User: The target is a DUF4351 domain-containing protein from Oscillatoriaceae.

Target sequence: MPFLSPMEELIQEEAREQGRQEGMVESLLQILQIRFGELPPEVLEAVHGIEEMDILNLLFREAIAIASLAEFQVFLTSVKTSVE

Starting antibody Fv, numbered sequentially along each chain: VH: EVQLQESGPSLVKPSQTLSLTCSVTGDSSSSLSLSWIRKFPGNKLEYMGYILGPGDTEYHPSLKSRISITRDTSKNQHYLQLSSVTTEDTATYYCANYYSGYWGEGTLVTVSA VL: DIVLTQSPATLSVTPGDSVSLSCRASQSIYNILHWYQQKSHESPRLLIKYFNVLESGIPSRFSGSGSGTDFTLSINSVETEDFGMYFCQQYASSPYTFGGGTKLEIK

Modelled complex:
Amino acid sequence: MPFLSPMEELIQEEAREQGRQEGMVESLLQILQIRFGELPPEVLEAVHGIEEMDILNLLFREAIAIASLAEFQVFLTSVKTSVE
Amino acid sequence: EVQLQESGPSLVKPSQTLSLTCSVTGDSSSSLSLSWIRKFPGNKLEYMGYILGPGDTEYHPSLKSRISITRDTSKNQHYLQLSSVTTEDTATYYCANYYSGYWGEGTLVTVSA
Amino acid sequence: DIVLTQSPATLSVTPGDSVSLSCRASQSIYNILHWYQQKSHESPRLLIKYFNVLESGIPSRFSGSGSGTDFTLSINSVETEDFGMYFCQQYASSPYTFGGGTKLEIK
């Protein structure tokens, strides 16, 4: 591996984090779609807007455990409000 | 509406295995994610663990070596097993849905020689 | 483990008073906090989910507020049926934990 400048190392680290976030978002949406069918655009937009991996991990757990899409939306709103 | 009912022995000897059943009735009960919670003398509540609809489980770390939460989807029943009990396991045991919006009536289990 | 500290331990009031019960978390719980009522010889009853969402069938005199680590259950004009134990619980991080409870009693 060629040696990276400090700026290049920052850019590479940001790309890795974005890749992990995007992968989690895709997996989360897939689980929701398997369980609940087609998702409303507002759910898609809200989930895509989440950058924090800790929040995505919480949503992933809830996508498996929660009984309905409506309950998921309440959970999603409450978590997003906590980081406002 | 979901209804939950615990059943099992009320007295267990030390070193034995405590075994409880939670019977689930009502709509969509076969996919229910379910938890076990106990209340000790003195009003302390402990979340023991849960099983999700797909079958994944999570246990309290202090119980992990002696607890098993299982289910039989054909009977709409969930089971708690706690091995190697001591008098410190004396408590009222509840089953509840994952978010604890619906609770069973609870069953007192006494561990005594 | 996330510790939930409830205060006060006991709150003595007259019916008609308005009260606030506190629950403080040892770290952020992302507003994933529920409030339960337990009366003598009954199972716990869910009152508030996700810190401020009133459960169906719960009277509107109950409300929840707070953020992050500091949460409050408020009862506007306490009724005689409200006396009992109140517990908070977090679902943000395993192991999920309960607070030690607040006893609401008649003065």
């Amino acid at each position: 591996m060629p040696f990276l400048s400090p700026m290049e190392e920052l850019i590479q680290e940001e790309a890795r984090e974005q890749g992990r976030q995007e992968g989690m978002v895709e997996s989360l949406l897939q689980i929701l779609q398997i369980r609940f069918g087609e998702l409303p655009p507002e759910v898609l937009e809200a989930v895509h807007g989440i950058e924090e991996m800790d929040i995505l991990n919480l949503l992933f757990r809830e996508a498996i455990a929660i009984a309905s899409l409506a309950e998921f939306q309440v959970f999603l709103t409450s978590v997003k409000t906590s980081v406002e | 509406e979901v209804q939950l009912q615990e059943s099992g022995p009320s007295l267990v000897k030390p070193s034995q295995t405590l075994s409880l059943t939670c019977s689930v009735t009502g709509d969509s009960s076969s996919s229910l994610s379910l938890s076990w919670i106990r209340k000790f003398p003195g009003n302390k509540l402990e979340y023991m663990g849960y099983i999700l609809g797909p079958g994944d489980t999570e246990y309290h770390p202090s119980l992990k070596s002696r607890i098993s939460i299982t289910r039989d989807t054909s009977k709409n029943q969930h089971y708690l097993q706690l091995s190697s009990v001591t008098t410190e396991d004396t408590a009222t045991y509840y089953c509840a849905n994952y978010y604890s919006g619906y609770w069973g009536e609870g069953t007192l289990v006494t561990v005594s020689a | 483990d996330i510790v939930l500290t409830q205060s006060p331990a006991t709150l003595s009031v007259t019916p008609g008073d308005s009260v606030s019960l506190s629950c403080r978390a040892s770290q952020s719980i992302y507003n994933i906090l529920h409030w339960y009522q337990q009366k003598s010889h009954e199972s716990p009853r869910l009152l508030i989910k996700y810190f401020n969402v009133l459960e169906s069938g719960i009277p509107s005199r109950f409300s929840g507020s707070g953020s992050g680590t500091d949460f409050t259950l408020s009862i506007n004009s306490v009724e005689t049926e409200d006396f009992g134990m109140y517990f908070c619980q977090q679902y943000a991080s395993s192991p999920y934990t309960f607070g030690g409870g607040t006893k609401l009693e008649i003065k």

Expert: All the structures and binding effects discussed here are predicted, not measured.

User: What does light-chain p.Ile32Phe, in CDR-L1, do?

Expert: It scores far below the start, which remains the working design. Light-chain Ile32 rests against target Leu58, Phe75 and Val79, whereas the mutant cannot be placed reliably on the target. The aromatic ring may be too bulky for this hydrophobic patch.

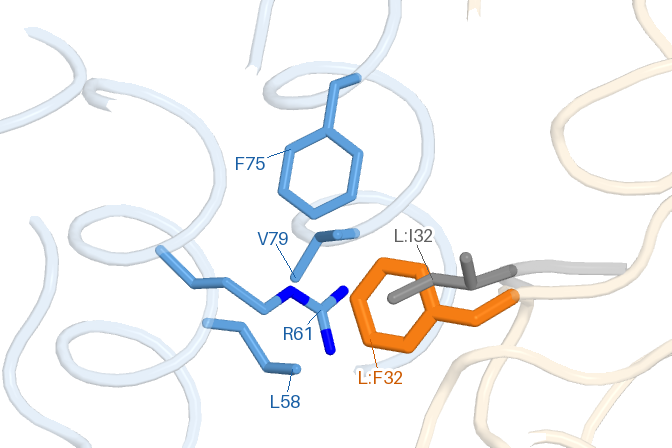
Light-chain p.Ile32Phe is overlaid on the earlier pose, with the old side chain gray, the new one orange, and target Leu58, Arg61, Phe75 and Val79 blue. Each close-up shows one of several predicted models, with close polar atoms joined by dashes; some don't hold up in repeat predictions, and the text doesn't count them.

User: And heavy-chain p.Tyr99His, in CDR-H3?

Expert: The predicted effect is positive, and this becomes the working design. Histidine keeps the tyrosine's contact with target Ile66 and also meets target Glu62, forming a hydrogen bond. A smaller polar ring seems to suit a spot where an acid borders a hydrophobic residue.

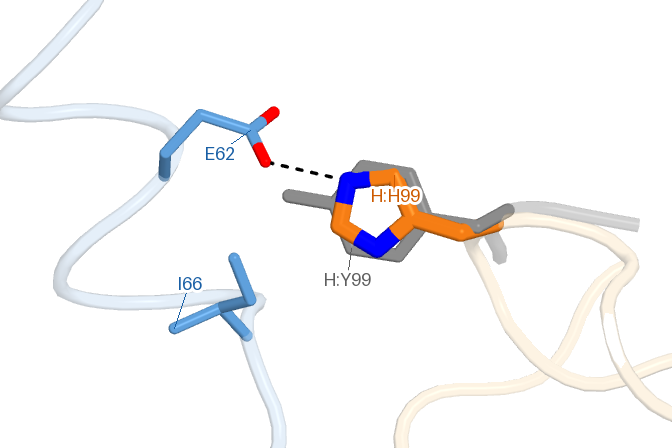
Heavy-chain p.Tyr99His is shown with target Glu62 and Ile66.

User: What about light-chain p.Lys49Met + p.Tyr91Lys, in the framework and CDR-L3?

Expert: The pair is expected to hurt and is dropped. Uncharged methionine loses the salt bridge from light-chain Lys49 to target Glu71, while light-chain 91 still hydrogen-bonds to target Arg61 through its backbone. The lost charge pairing is a plausible cause, though neither substitution is tested alone.

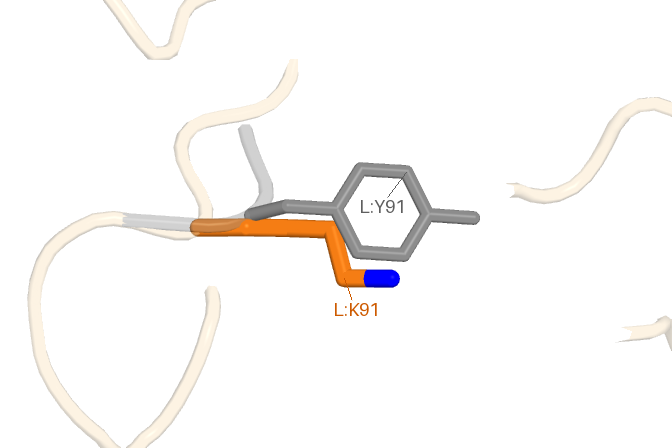
Light-chain p.Tyr91Lys appears with no target residue near enough to draw.

User: How does heavy-chain p.Ser33Asp + light-chain p.Tyr50Phe + p.Tyr91Lys fare?

Expert: The modelled interaction gets much weaker, so the working design stands. In CDR-L2, light-chain Phe50 still lies against target Val74, Phe75 and Ser78, but lacks the hydroxyl that bonded to Glu71. Hydrogen bonds also disappear between light-chain 91 and target Arg61, and between heavy-chain His99 and target Glu62, although that histidine gains other contacts. Heavy-chain Asp33, in CDR-H1, only grazes target Ala65. The polar losses may add up.

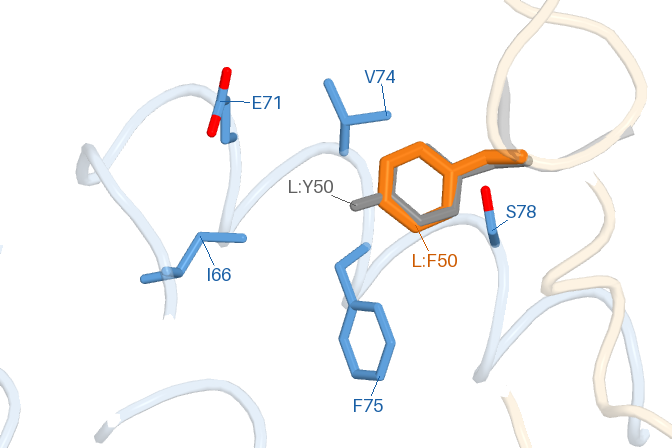
Light-chain p.Tyr50Phe is shown with target Glu71, Val74, Phe75 and Ser78.

User: What happens with light-chain p.Phe51Tyr + p.Tyr91Ser + p.Tyr96Phe?

Expert: This mutant scores above the working design and replaces it. In CDR-L3, light-chain Ser91 keeps the backbone hydrogen bond to target Arg61, and light-chain Phe96 leans on that arginine where tyrosine hydrogen-bonded to it. Light-chain 51, in CDR-L2, now brushes target Ser78 and Thr81. These modest shifts do not reveal which substitution helps.

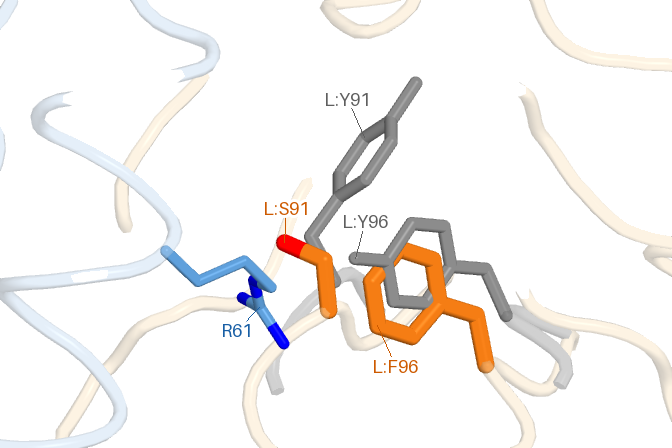
Light-chain p.Tyr91Ser + p.Tyr96Phe is shown with target Arg61.

User: And heavy-chain p.Tyr98Phe + light-chain p.Asn31Ser + p.Ser91Asp?

Expert: The predicted effect is strongly negative, and none is kept. Without its hydroxyl, heavy-chain 98 in CDR-H3 still touches target Ala65 but loses its hydrogen bonds to Arg61 and Glu62. Light-chain Ser31, in CDR-L1, holds target Ser78 but releases Ser82, and light-chain Asp91 retains its backbone bond. The light-chain links to target Glu71 also vanish, so several losses could contribute.

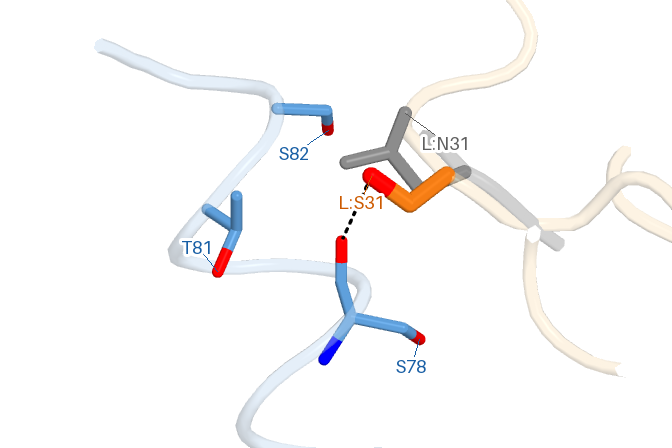
Light-chain p.Asn31Ser is drawn beside target Ser78, Thr81 and Ser82.

User: What does light-chain p.Ala92Gly do in CDR-L3?

Expert: The predicted effect is roughly neutral, leaving the working design unchanged. Alanine only skims target Leu58 and Arg61, and glycine still skims Leu58, so the methyl group appears to add little.

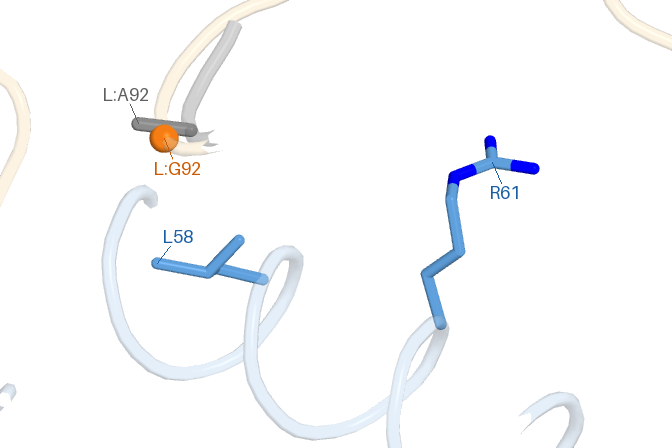
Light-chain p.Ala92Gly is shown with target Leu58 and Arg61.

User: What about heavy-chain p.Ser33Tyr + light-chain p.Ala92Gly?

Expert: Together they score below the working design and are set aside. Where serine merely grazed target Ala65, tyrosine settles against it and hydrogen-bonds to the backbone of target Ile64. The glycine keeps alanine's faint contacts. Nothing in these contacts explains the decline.

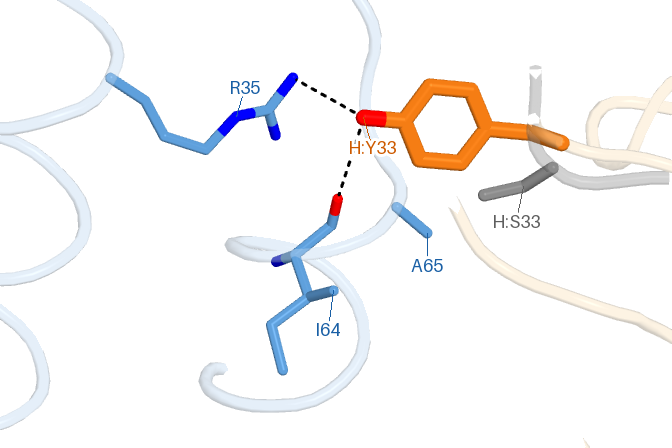
Heavy-chain p.Ser33Tyr appears with target Arg35, Ile64 and Ala65.

User: And heavy-chain p.Ser33Tyr + light-chain p.Ile32Val + p.Pro95Val?

Expert: This combination is expected to help, and all three carry forward. The tyrosine again engages target Ile64 and Ala65. Light-chain Val32, shorter than isoleucine, touches target Leu58, Phe75 and Val79 more lightly. Light-chain 95 has no lasting target contact before or after, but nearby light-chain Ser93 gains a backbone hydrogen bond to target Arg61. Removing proline might let CDR-L3 adjust, although no substitution can take individual credit.

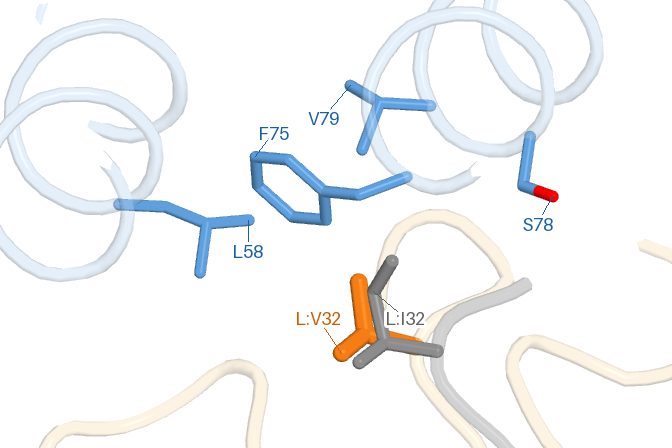
Light-chain p.Ile32Val is shown with target Leu58, Phe75, Ser78 and Val79.

User: How does heavy-chain p.Tyr98Gly + light-chain p.Tyr30Asp + p.Tyr50Asn compare?

Expert: It scores far below the working design and is discarded. The antibody sits differently, with heavy-chain 98 and light-chain 50 both disengaged. Light-chain 30, in CDR-L1, exchanges a hydrogen bond to target Glu52 and contact with Ile55 and Leu58 for a faint touch on target Phe36. Losing these tyrosines together probably removes much of the surface that holds the orientation.

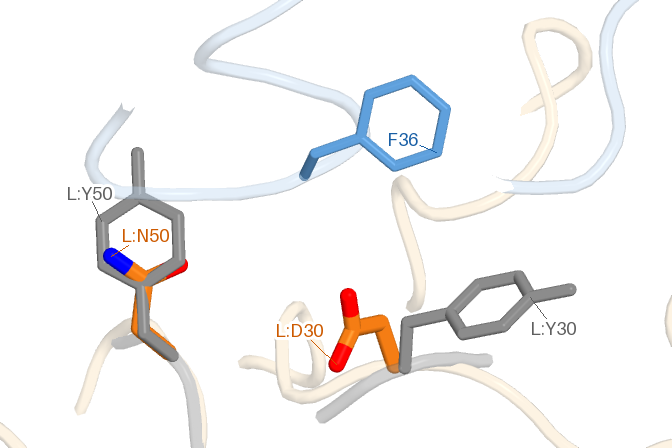
Light-chain p.Tyr30Asp + p.Tyr50Asn is shown with target Phe36, the old binder overlaid on the new pose.

User: What comes of heavy-chain p.Leu52Ile + light-chain p.Ala92Gly?

Expert: The modelled interaction gets stronger, making this the working design. In CDR-H2, isoleucine sits against target Ala65, which leucine hardly reached. Light-chain 92 gives up a backbone hydrogen bond to target Arg61, while light-chain Val32 closes on target Leu58. Isoleucine's branching may fit better, but the glycine was neutral only in an earlier design and could contribute here.

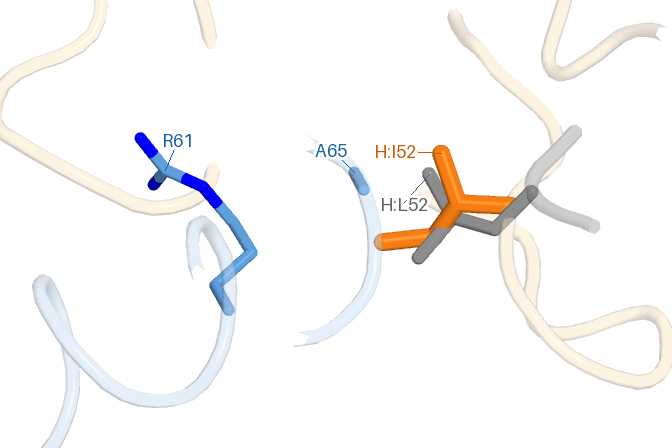
Heavy-chain p.Leu52Ile is drawn with target Arg61 and Ala65.

User: And heavy-chain p.Tyr50Gly + light-chain p.Phe96Leu?

Expert: These are expected to hurt considerably, and neither stays. Target Arg61 loses both the light-chain Phe96 ring and a glancing contact from heavy-chain Tyr50 in CDR-H2. Heavy-chain Tyr98 also lets go of target Glu62, and heavy-chain Ile52 of target Ala65. The rings may cradle the arginine and support neighbouring loops.

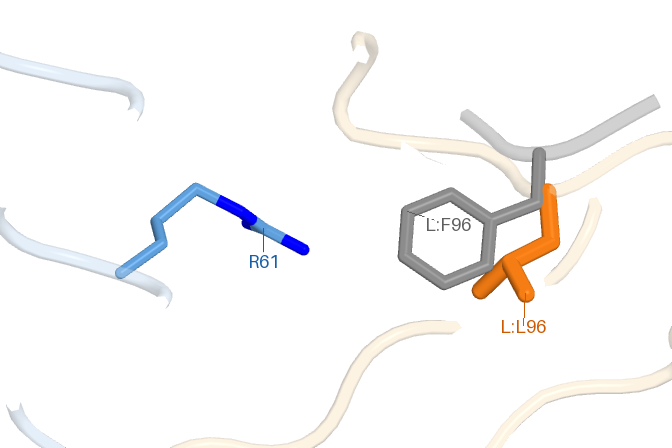
Light-chain p.Phe96Leu is shown beside target Arg61.

User: What about heavy-chain p.Tyr50Asn + light-chain p.Tyr50Phe + p.Tyr51Phe?

Expert: The modelled interaction becomes far weaker, and the working design is retained. Light-chain 50 keeps target Phe75 but loses Val74 and its hydrogen bonds to Glu71 and Ser78. Heavy-chain 50 no longer grazes target Arg61, while light-chain 51 still meets target Ser78. Both mutants containing light-chain Phe50 fare badly, suggesting that the hydroxyl matters, though neither isolates it.

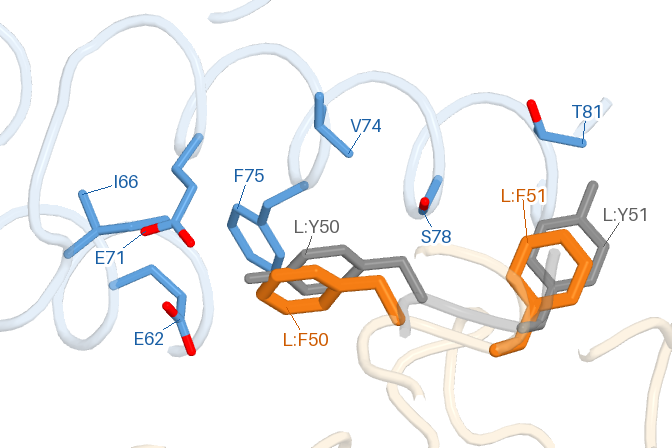
Light-chain p.Tyr50Phe + p.Tyr51Phe appears with target Glu71, Val74, Phe75 and Ser78.

User: What does light-chain p.Asn31Gly do?

Expert: Its predicted effect is negative, so asparagine stays. Light-chain Asn31 hydrogen-bonds to the backbone of target Ser78 and nestles against Ser78 and Ser82. Glycine offers only a backbone bond to target Ser82, and light-chain Tyr50 loses its bond to target Ser78. New contacts from neighbouring residues apparently fail to compensate.

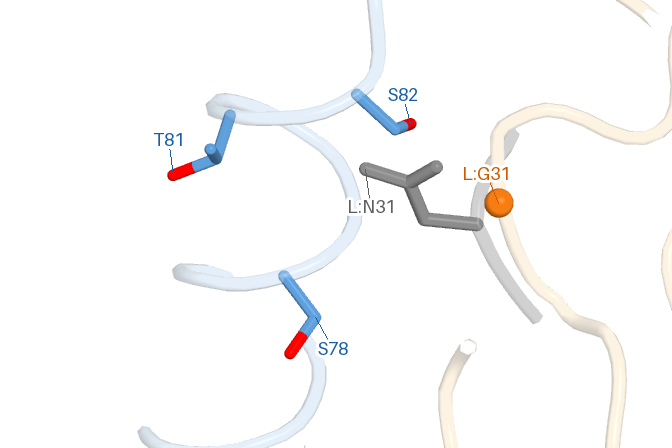
Light-chain p.Asn31Gly is shown with target Ser78, Thr81 and Ser82.

User: And heavy-chain p.Tyr98Thr + light-chain p.Gly92Ser?

Expert: This mutant scores below the working design and is not adopted. Threonine loses the tyrosine's contacts with target Arg61, Glu62 and Ala65, presumably because its hydroxyl cannot reach as far. The serine gains a backbone hydrogen bond to target Arg61, but light-chain Tyr50 loses its bond to target Glu71.

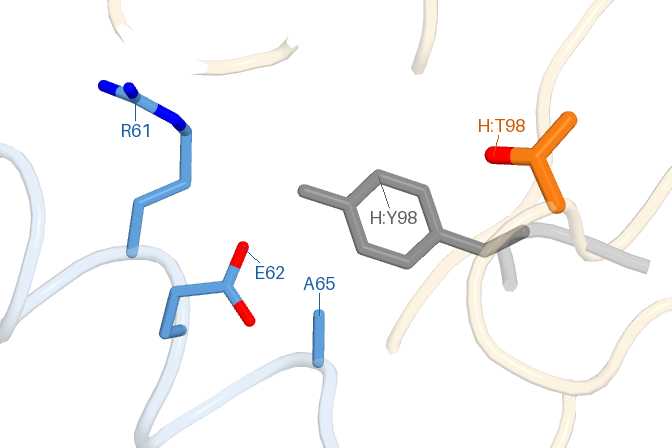
Heavy-chain p.Tyr98Thr is drawn with target Arg61, Glu62 and Ala65.

User: Which design is best overall?

Expert: It combines heavy-chain p.Ser33Tyr + p.Leu52Ile + p.Tyr99His with light-chain p.Ile32Val + p.Phe51Tyr + p.Tyr91Ser + p.Ala92Gly + p.Pro95Val + p.Tyr96Phe. It scores far above the start, and its interface is predicted with confidence.

Final sequence: VH: EVQLQESGPSLVKPSQTLSLTCSVTGDSSSSLYLSWIRKFPGNKLEYMGYIIGPGDTEYHPSLKSRISITRDTSKNQHYLQLSSVTTEDTATYYCANYHSGYWGEGTLVTVSA VL: DIVLTQSPATLSVTPGDSVSLSCRASQSIYNVLHWYQQKSHESPRLLIKYYNVLESGIPSRFSGSGSGTDFTLSINSVETEDFGMYFCQQSGSSVFTFGGGTKLEIK

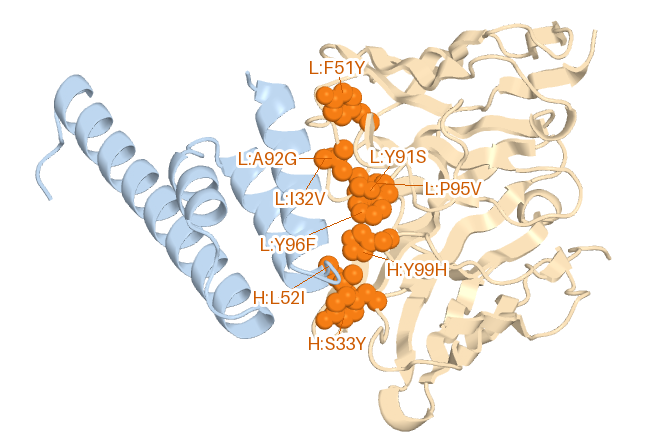
The final complex shows the target in pale blue and the binder in pale orange, with side chains that differ from the start as orange spheres.

User: What does this target want from a binder?

Expert: Around target Arg61 and Glu62, the predictions favor rings and hydrogen bonds: heavy-chain Tyr98 and His99, light-chain Phe96, and the backbone of light-chain 91 and 93. Heavy-chain Tyr33 and Ile52 cover target Ala65, though the tyrosine appears in both a gain and a loss.

Along the target helix from Glu71 to Ser82, they favor a positive charge at light-chain 49, tyrosine at light-chain 50 and asparagine at light-chain 31. Light-chain Tyr30 and a compact aliphatic residue at light-chain 32 cover the hydrophobic patch around target Leu58.

Single substitutions argue against phenylalanine at light-chain 32 and glycine at light-chain 31. Less directly, the combined mutants favor keeping the rings near target Arg61, and avoiding any loss of the light-chain Lys49 charge or the hydroxyls of heavy-chain Tyr98 and light-chain Tyr50.